Target, thioredoxin from Pseudomonadota: MITNLTQENFNSQVAKAPGTHVIRFWASWCKPCTMAQPIFMKVAQAMQAEAHFAEVNIDTQPDLARRFGIRSIPTVVVAKDGEAVDGSMGVVDQGTLKALVKRHLD

Starting binder, an 80-residue minibinder: QPPPSVTFRLDAEELEEVKKALAADDDYGAAVRFGVLLRPDGTYDFEVQAFDPNDPAARAEVEYLGALIEAKVREVRARR

Every structure and outcome here comes from computation, with nothing measured in the lab.

## Variant 1: Arg80→Gln

Arg80→Gln, at the binder's C-terminus, leaves predicted affinity essentially unchanged. Neither side chain makes lasting contact with the target, so removing this positive charge probably has little bearing on the interface. The starting sequence remains the best design so far.

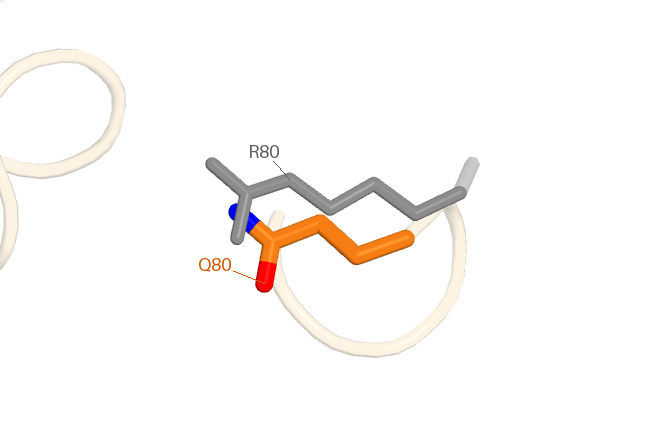
Arg80→Gln, with no target residue near enough to draw; close-ups show the old side chain in gray, the new one in orange and target residues in blue. Here and below, any dashes link polar atoms that lie close in one sampled model; only those that persist from model to model count as bonds in the text.

## Variant 2: Arg33→Ser

Arg33→Ser, in the binder's second strand, is neither favored nor disfavored by the calculation. Arginine lies against the target's Ser72 and Met89, while the much shorter serine only grazes Ser72, Ile73 and Pro74. Arginine's reach and charge both seem dispensable, but serine offers no gain and is not kept.

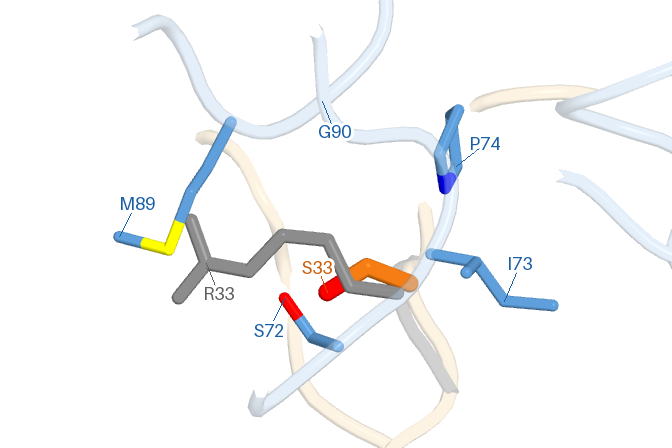
Arg33→Ser with target residues Ser72, Ile73, Pro74, Met89 and Gly90.

## Variant 3: Arg33→Lys

With Arg33→Lys, predicted binding again stays about level. Lysine preserves the positive charge and the contact with the target's Ser72, but loses Met89. Together with the serine variant, this suggests that reaching Met89 from here is worth little. Arg33 stays.

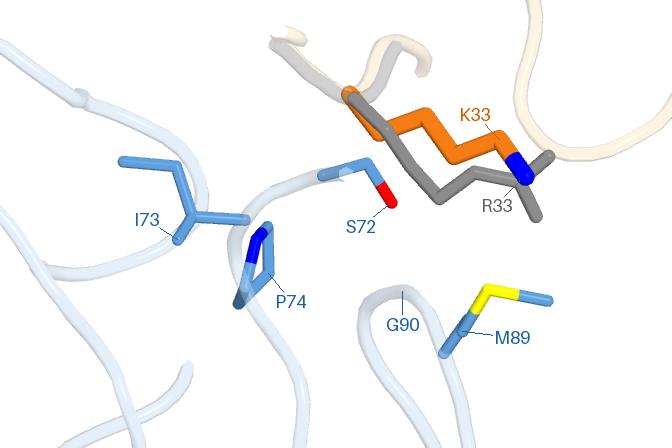
Arg33→Lys with target residues Ser72, Ile73, Pro74, Met89 and Gly90.

## Variant 4: Phe34→Leu

Predicted affinity falls with Phe34→Leu, one step along the same strand. Phenylalanine rests against the target's Trp29, Cys30 and Pro32, while its backbone hydrogen-bonds to the backbone of target Ile73. Leucine keeps all of this except Pro32, which the binder's Ala30 also stops touching.

Aromatic faces stack well against proline rings, and a smaller, branched side chain probably covers this nonpolar patch less completely. The edit is dropped.

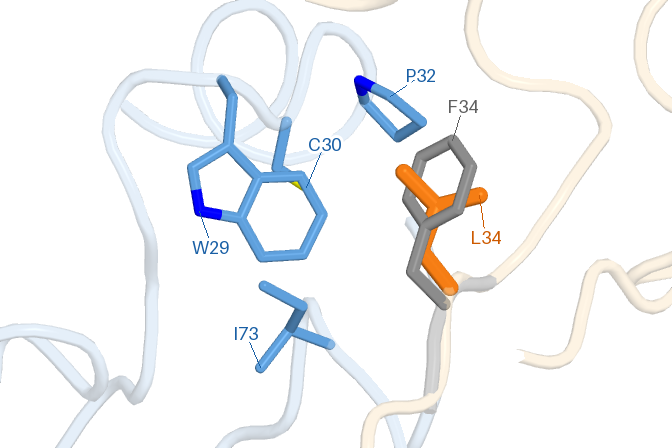
Phe34→Leu with target residues Trp29, Cys30, Pro32 and Ile73.

## Variant 5: Ala23→Gly

Ala23→Gly, in the binder's first helix, makes no real difference to predicted affinity. Alanine's methyl group touches the target's Trp29. Glycine gives that up, and its backbone forms a hydrogen bond to target Lys31. The two changes may offset each other, or both may be minor. Ala23 is retained.

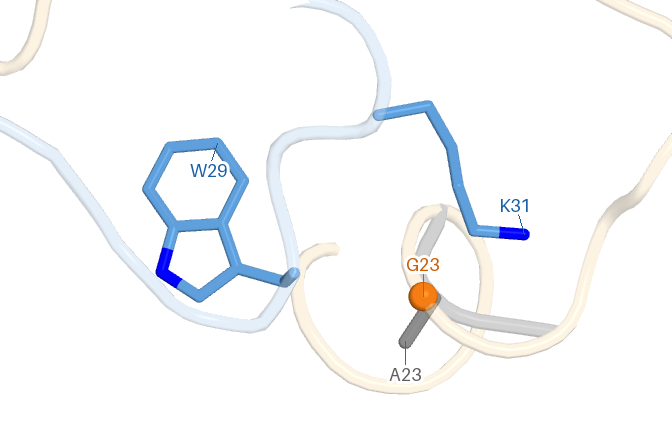
Ala23→Gly with target residues Trp29 and Lys31.

## Variant 6: Phe34→Trp

Phe34→Trp is predicted to impair binding severely. Like leucine, tryptophan holds on to the target's Trp29 and Cys30 and the backbone bond with Ile73, but loses Pro32. Elsewhere, binder Phe51 picks up target Pro74, and binder Asp26 loses its salt bridge to target Lys31.

Those distant changes suggest that the larger ring shifts how the binder sits. With both a smaller and a larger residue disfavored, the site seems to select for phenylalanine's shape, and Phe34 stays.

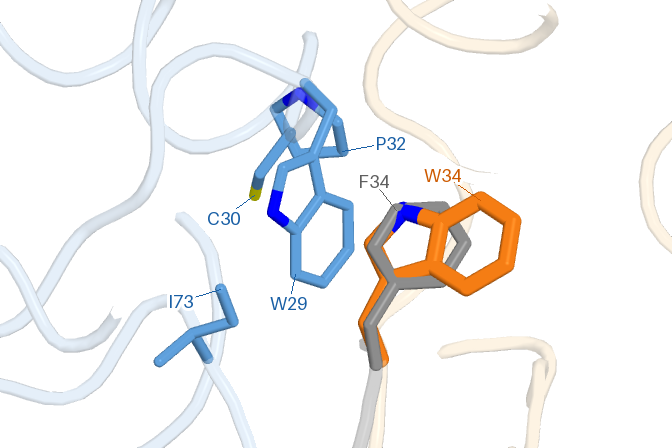
Phe34→Trp with target residues Trp29, Cys30, Pro32 and Ile73.

## Variant 7: Gln49→Met

Predicted affinity rises with Gln49→Met, in the binder's third strand. Glutamine has no consistent contact with the target, and methionine only brushes its Arg71 and Ser72.

A flexible, nonpolar side chain may sit more comfortably at this edge than an amide that needs water or hydrogen-bond partners, or it may steady the binder's own sheet. Such faint contacts do not settle the cause. This variant becomes the best design so far, and Met49 is carried forward.

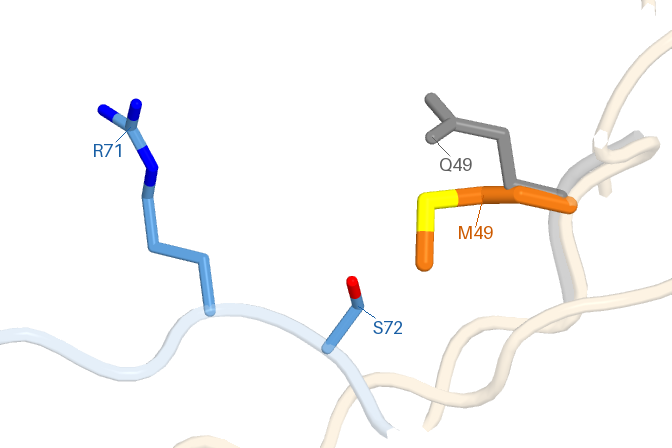
Gln49→Met with target residues Arg71 and Ser72.

## Variant 8: Phe34→Leu

Phe34→Leu, now alongside Met49, is once more expected to hurt. Leucine maintains the contacts with the target's Trp29 and Cys30 and the backbone bond to Ile73, while both it and binder Ala30 lose target Pro32. Seeing the same pattern in a second background strengthens the case for keeping phenylalanine's flat ring.

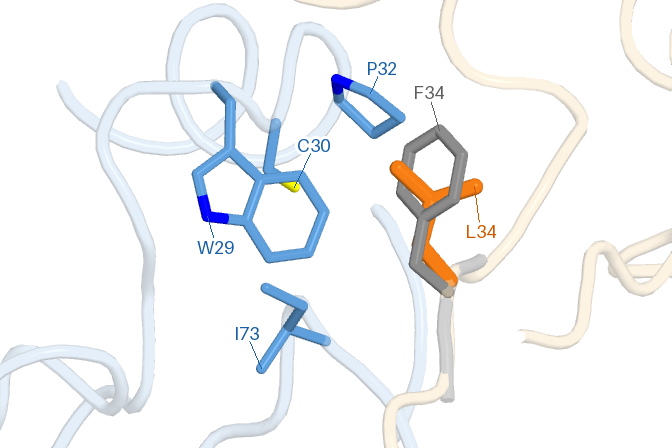
Phe34→Leu with target residues Trp29, Cys30, Pro32 and Ile73.

## Variant 9: Tyr28→Thr

The calculation is indifferent to Tyr28→Thr, in the loop after the binder's first helix. Tyrosine hydrogen-bonds to the backbone of the target's Trp29 and Lys31 and leans against Lys31 and Pro32. Threonine retains only the packing. The salt bridge from binder Asp26 to Lys31 and the contact from binder Ala30 to Pro32 also disappear.

Polar bonds near solvent often bring little net benefit because water can replace them, which may apply here. It also means the lost salt bridge is unlikely to explain the Phe34→Trp result by itself. Tyr28 remains.

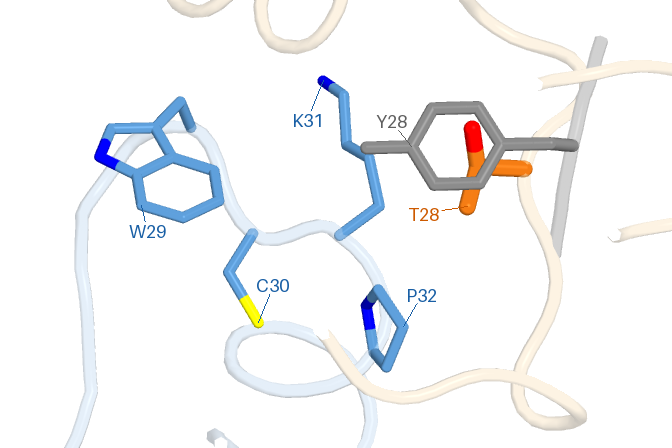
Tyr28→Thr with target residues Trp29, Cys30, Lys31 and Pro32.

## Variant 10: Leu22→Met

Leu22→Met, in the binder's first helix, has no clear effect on predicted binding. Both residues lie against the target's Trp29, and both are nonpolar, similar in size and comfortable in a helix. Binder Ala30 again slips off target Pro32, apparently at little cost. The edit is not adopted.

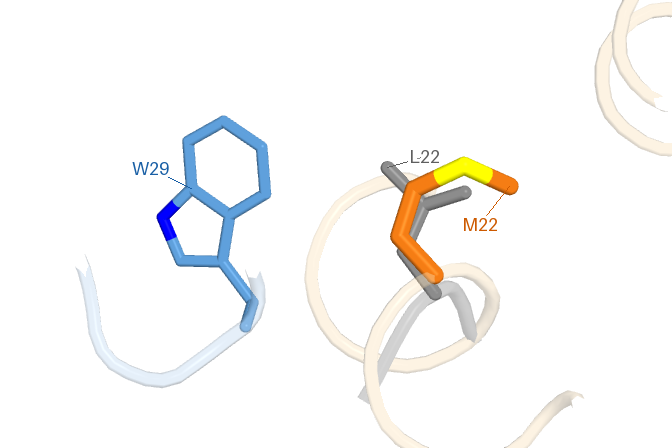
Leu22→Met with target residue Trp29.

## Variant 11: Leu22→Pro

Leu22→Pro is disfavored by the calculation. Where leucine sits firmly against the target's Trp29, proline just skims Trp29 and Lys31. Binder Tyr28 also loses its hydrogen bond to the Trp29 backbone, and binder Ala30 loses target Pro32.

Both secondary losses were tolerated with Tyr28→Thr, so the likelier cause is at position 22 itself. Proline provides less nonpolar reach than leucine or methionine and, lacking a backbone NH, tends to distort a helix. Leu22 stays.

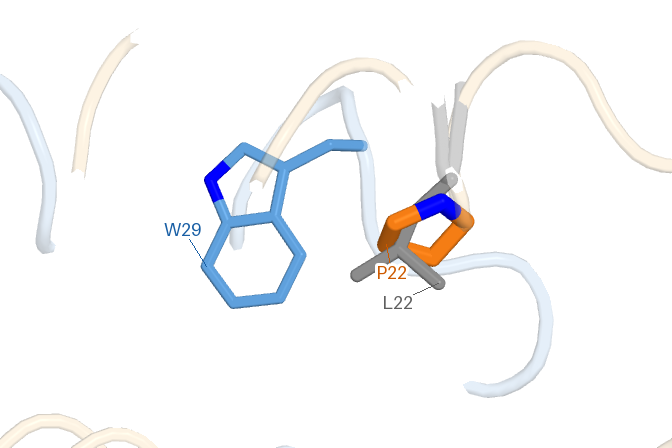
Leu22→Pro with target residue Trp29.

## Variant 12: Lys19→Ser

Predicted affinity falls sharply with Lys19→Ser, about a turn earlier in that helix. Lysine does two jobs: its side chain lies along the target's Trp29, and its charged tip forms a salt bridge with target Asp59. Serine still touches Trp29, but is short and uncharged, and the bridge is gone.

That ion pair is the likeliest explanation, although serine's weaker helix preference could contribute. Lys19 is kept.

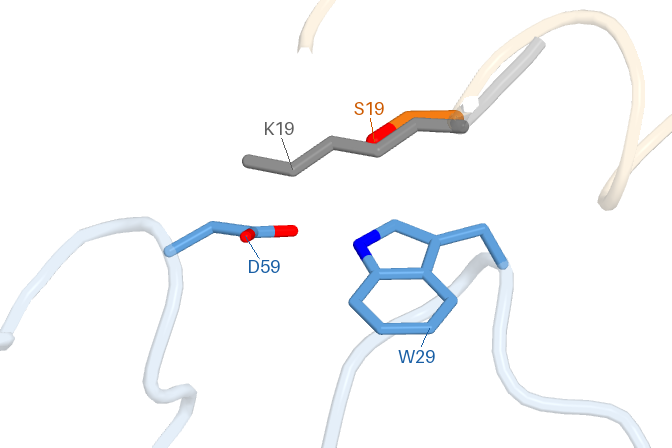
Lys19→Ser with target residues Trp29 and Asp59.

## Variant 13: Phe51→Lys

Phe51→Lys, in the loop following the binder's third strand, is predicted to improve binding. Phenylalanine rests on the target's Met89 and Gly90. Lysine instead runs along Gly90 and Val91 and hydrogen-bonds to the Val91 backbone, while binder Ala30 lets go of target Pro32.

An exposed loop offers backbone carbonyls that a phenyl ring cannot hydrogen-bond to. Lysine can supply both a hydrocarbon stretch for packing and an amine donor, which plausibly accounts for the gain. The best design so far now carries Met49 and Lys51.

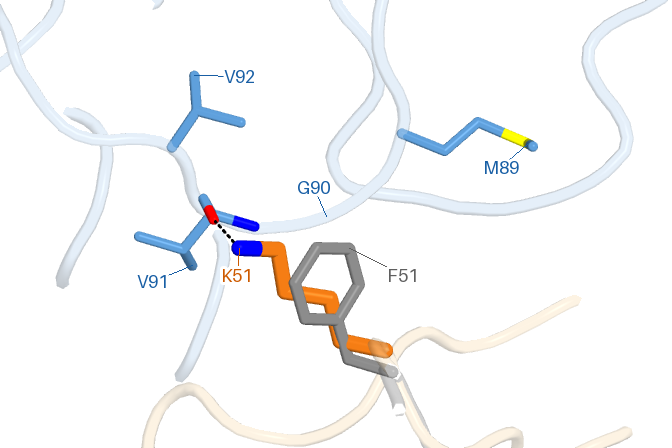
Phe51→Lys with target residues Met89, Gly90, Val91 and Val92.

## Variant 14: Arg33→Leu

Arg33→Leu is expected neither to help nor to hurt. In the current background, the binder's arginine hydrogen-bonds to the target's Ser72 and contacts Ser72, Met89 and Gly90. Leucine covers the same residues without the hydrogen bond, and binder Lys51 loses its packing against target Val91.

Small polar, charged and nonpolar replacements have all proved roughly equivalent, so this position appears permissive. Arg33 is left in place.

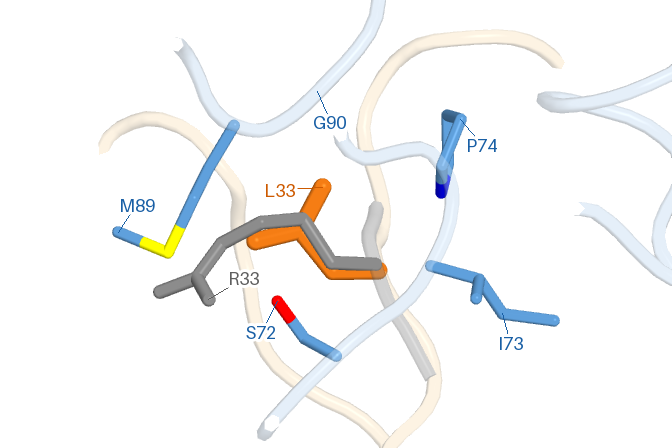
Arg33→Leu with target residues Ser72, Ile73, Pro74, Met89 and Gly90.

## Variant 15: Ala23→Lys

Predicted affinity holds steady with Ala23→Lys. In the best design so far, binder Ala23 touches the target's Trp29 and also hydrogen-bonds through its backbone to target Lys31. Lysine does the same and finds no new partner, presumably because its extra length extends into solvent. It is not carried forward.

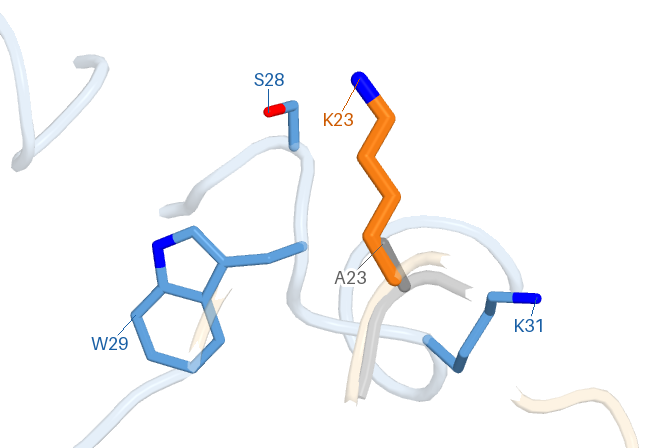
Ala23→Lys with target residues Ser28, Trp29 and Lys31.

## Variant 16: Ala23→His

Ala23→His also comes out about even in the calculation. Histidine preserves the contact with the target's Trp29 and the backbone bond to Lys31, and adds a hydrogen bond to the backbone of target Ser28. The added bond may only repay the cost of taking water away from the partners. Ala23 stays.

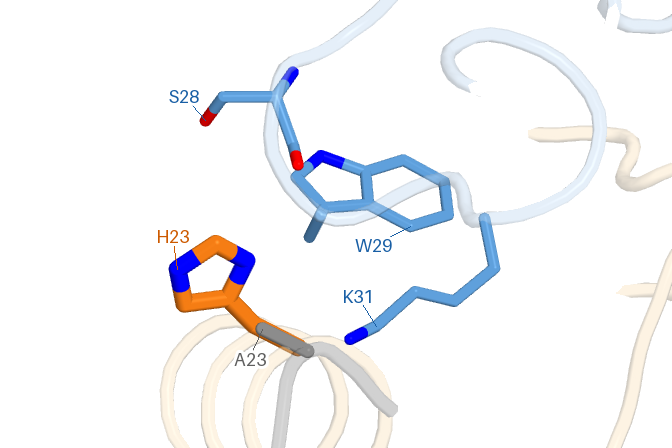
Ala23→His with target residues Ser28, Trp29 and Lys31.

## Variant 17: Leu22→Met

Leu22→Met, this time with Lys51 present, leaves predicted binding much as it was. Methionine takes leucine's place against the target's Trp29 with no other change in contacts. As before, either helix-friendly nonpolar residue seems to serve, and Leu22 remains.

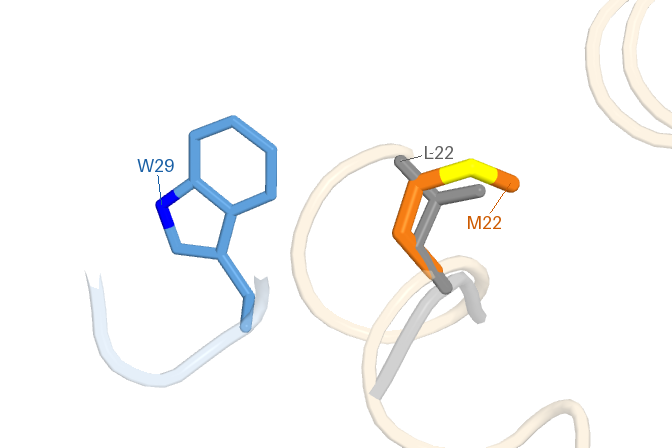
Leu22→Met with target residue Trp29.

## Variant 18: Asp25→Glu

No appreciable shift in predicted affinity follows from Asp25→Glu, in the loop just past the binder's first helix. The aspartate's backbone hydrogen-bonds to the target's Lys31, whereas glutamate has only marginal contact with it. The backbone bond from binder Ala23 to Lys31 is lost as well. This is further evidence that individual polar contacts to Lys31 count for little. The edit is set aside.

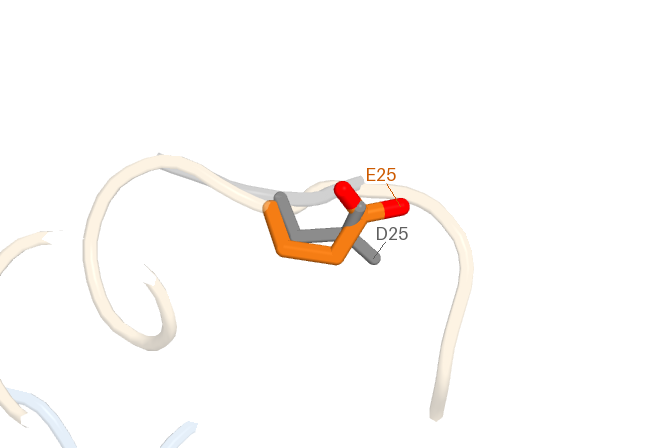
Asp25→Glu, with no target residue near enough to draw.

## Variant 19: Ala23→Phe

Ala23→Phe is strongly disfavored by the calculation. Alanine touches the target's Trp29 and bonds through its backbone to Lys31, but with phenylalanine the binder cannot be placed reliably on the target, so there are no trustworthy new contacts to compare.

Size alone is a poor explanation, since lysine and histidine both fit. A bulky ring with no polar group may disturb the arrangement around Trp29, but that is a guess. Ala23 is retained.

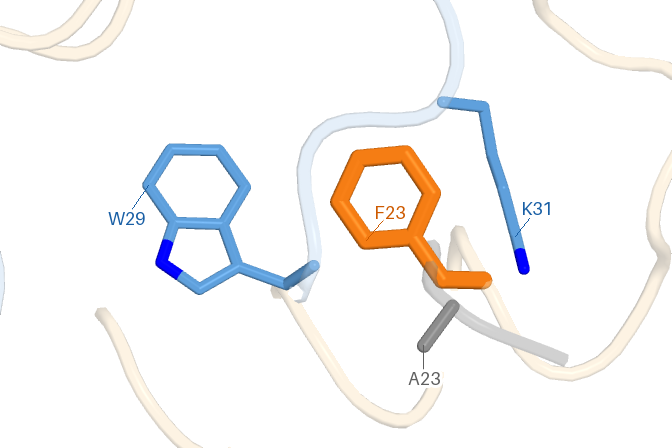
Ala23→Phe with target residues Trp29 and Lys31.

## The resulting design

The best design overall carries Gln49→Met/Phe51→Lys. It is predicted to bind far better than the starting design, and its interface is modelled with confidence.

Final sequence: QPPPSVTFRLDAEELEEVKKALAADDDYGAAVRFGVLLRPDGTYDFEVMAKDPNDPAARAEVEYLGALIEAKVREVRARR

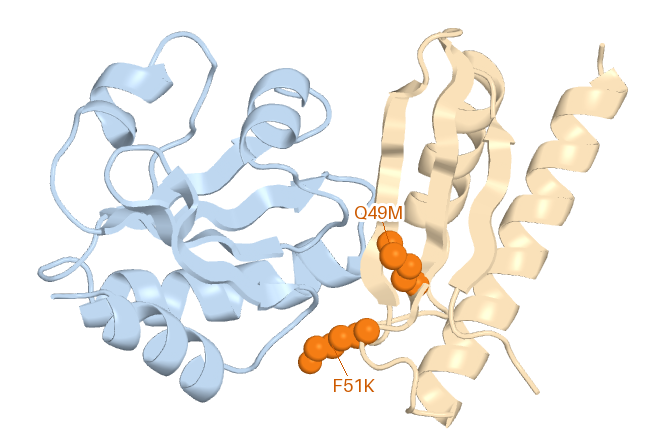
The whole final complex, with the target in pale blue, the binder in pale orange and the side chains that differ from the start as orange spheres.

## What this target wants from a binder

The predictions favor a binder built around the target's Trp29 and the neighboring Cys30 and Pro32. Binder Phe34 spans all three while pairing its backbone with target Ile73, and it is preferred over both leucine and tryptophan. Binder Lys19, Leu22, Ala23, Val36 and Phe46 also surround Trp29, although the last two are untested. Position 19 appears to need a long, positive side chain that reaches target Asp59, and position 22 a helix-compatible nonpolar one, such as leucine or methionine.

Toward the edge of the site, the calculation favors lysine at binder position 51, where it can hydrogen-bond to the backbone of target Val91. It also prefers methionine to glutamine at position 49, for less evident reasons.

Binder position 33 accepts varied chemistry, position 23 tolerates glycine, lysine or histidine, and the individual polar contacts around target Lys31 look expendable. The predictions argue most strongly against serine at binder position 19, tryptophan at 34 and phenylalanine at 23, and also against leucine at 34 and proline at 22.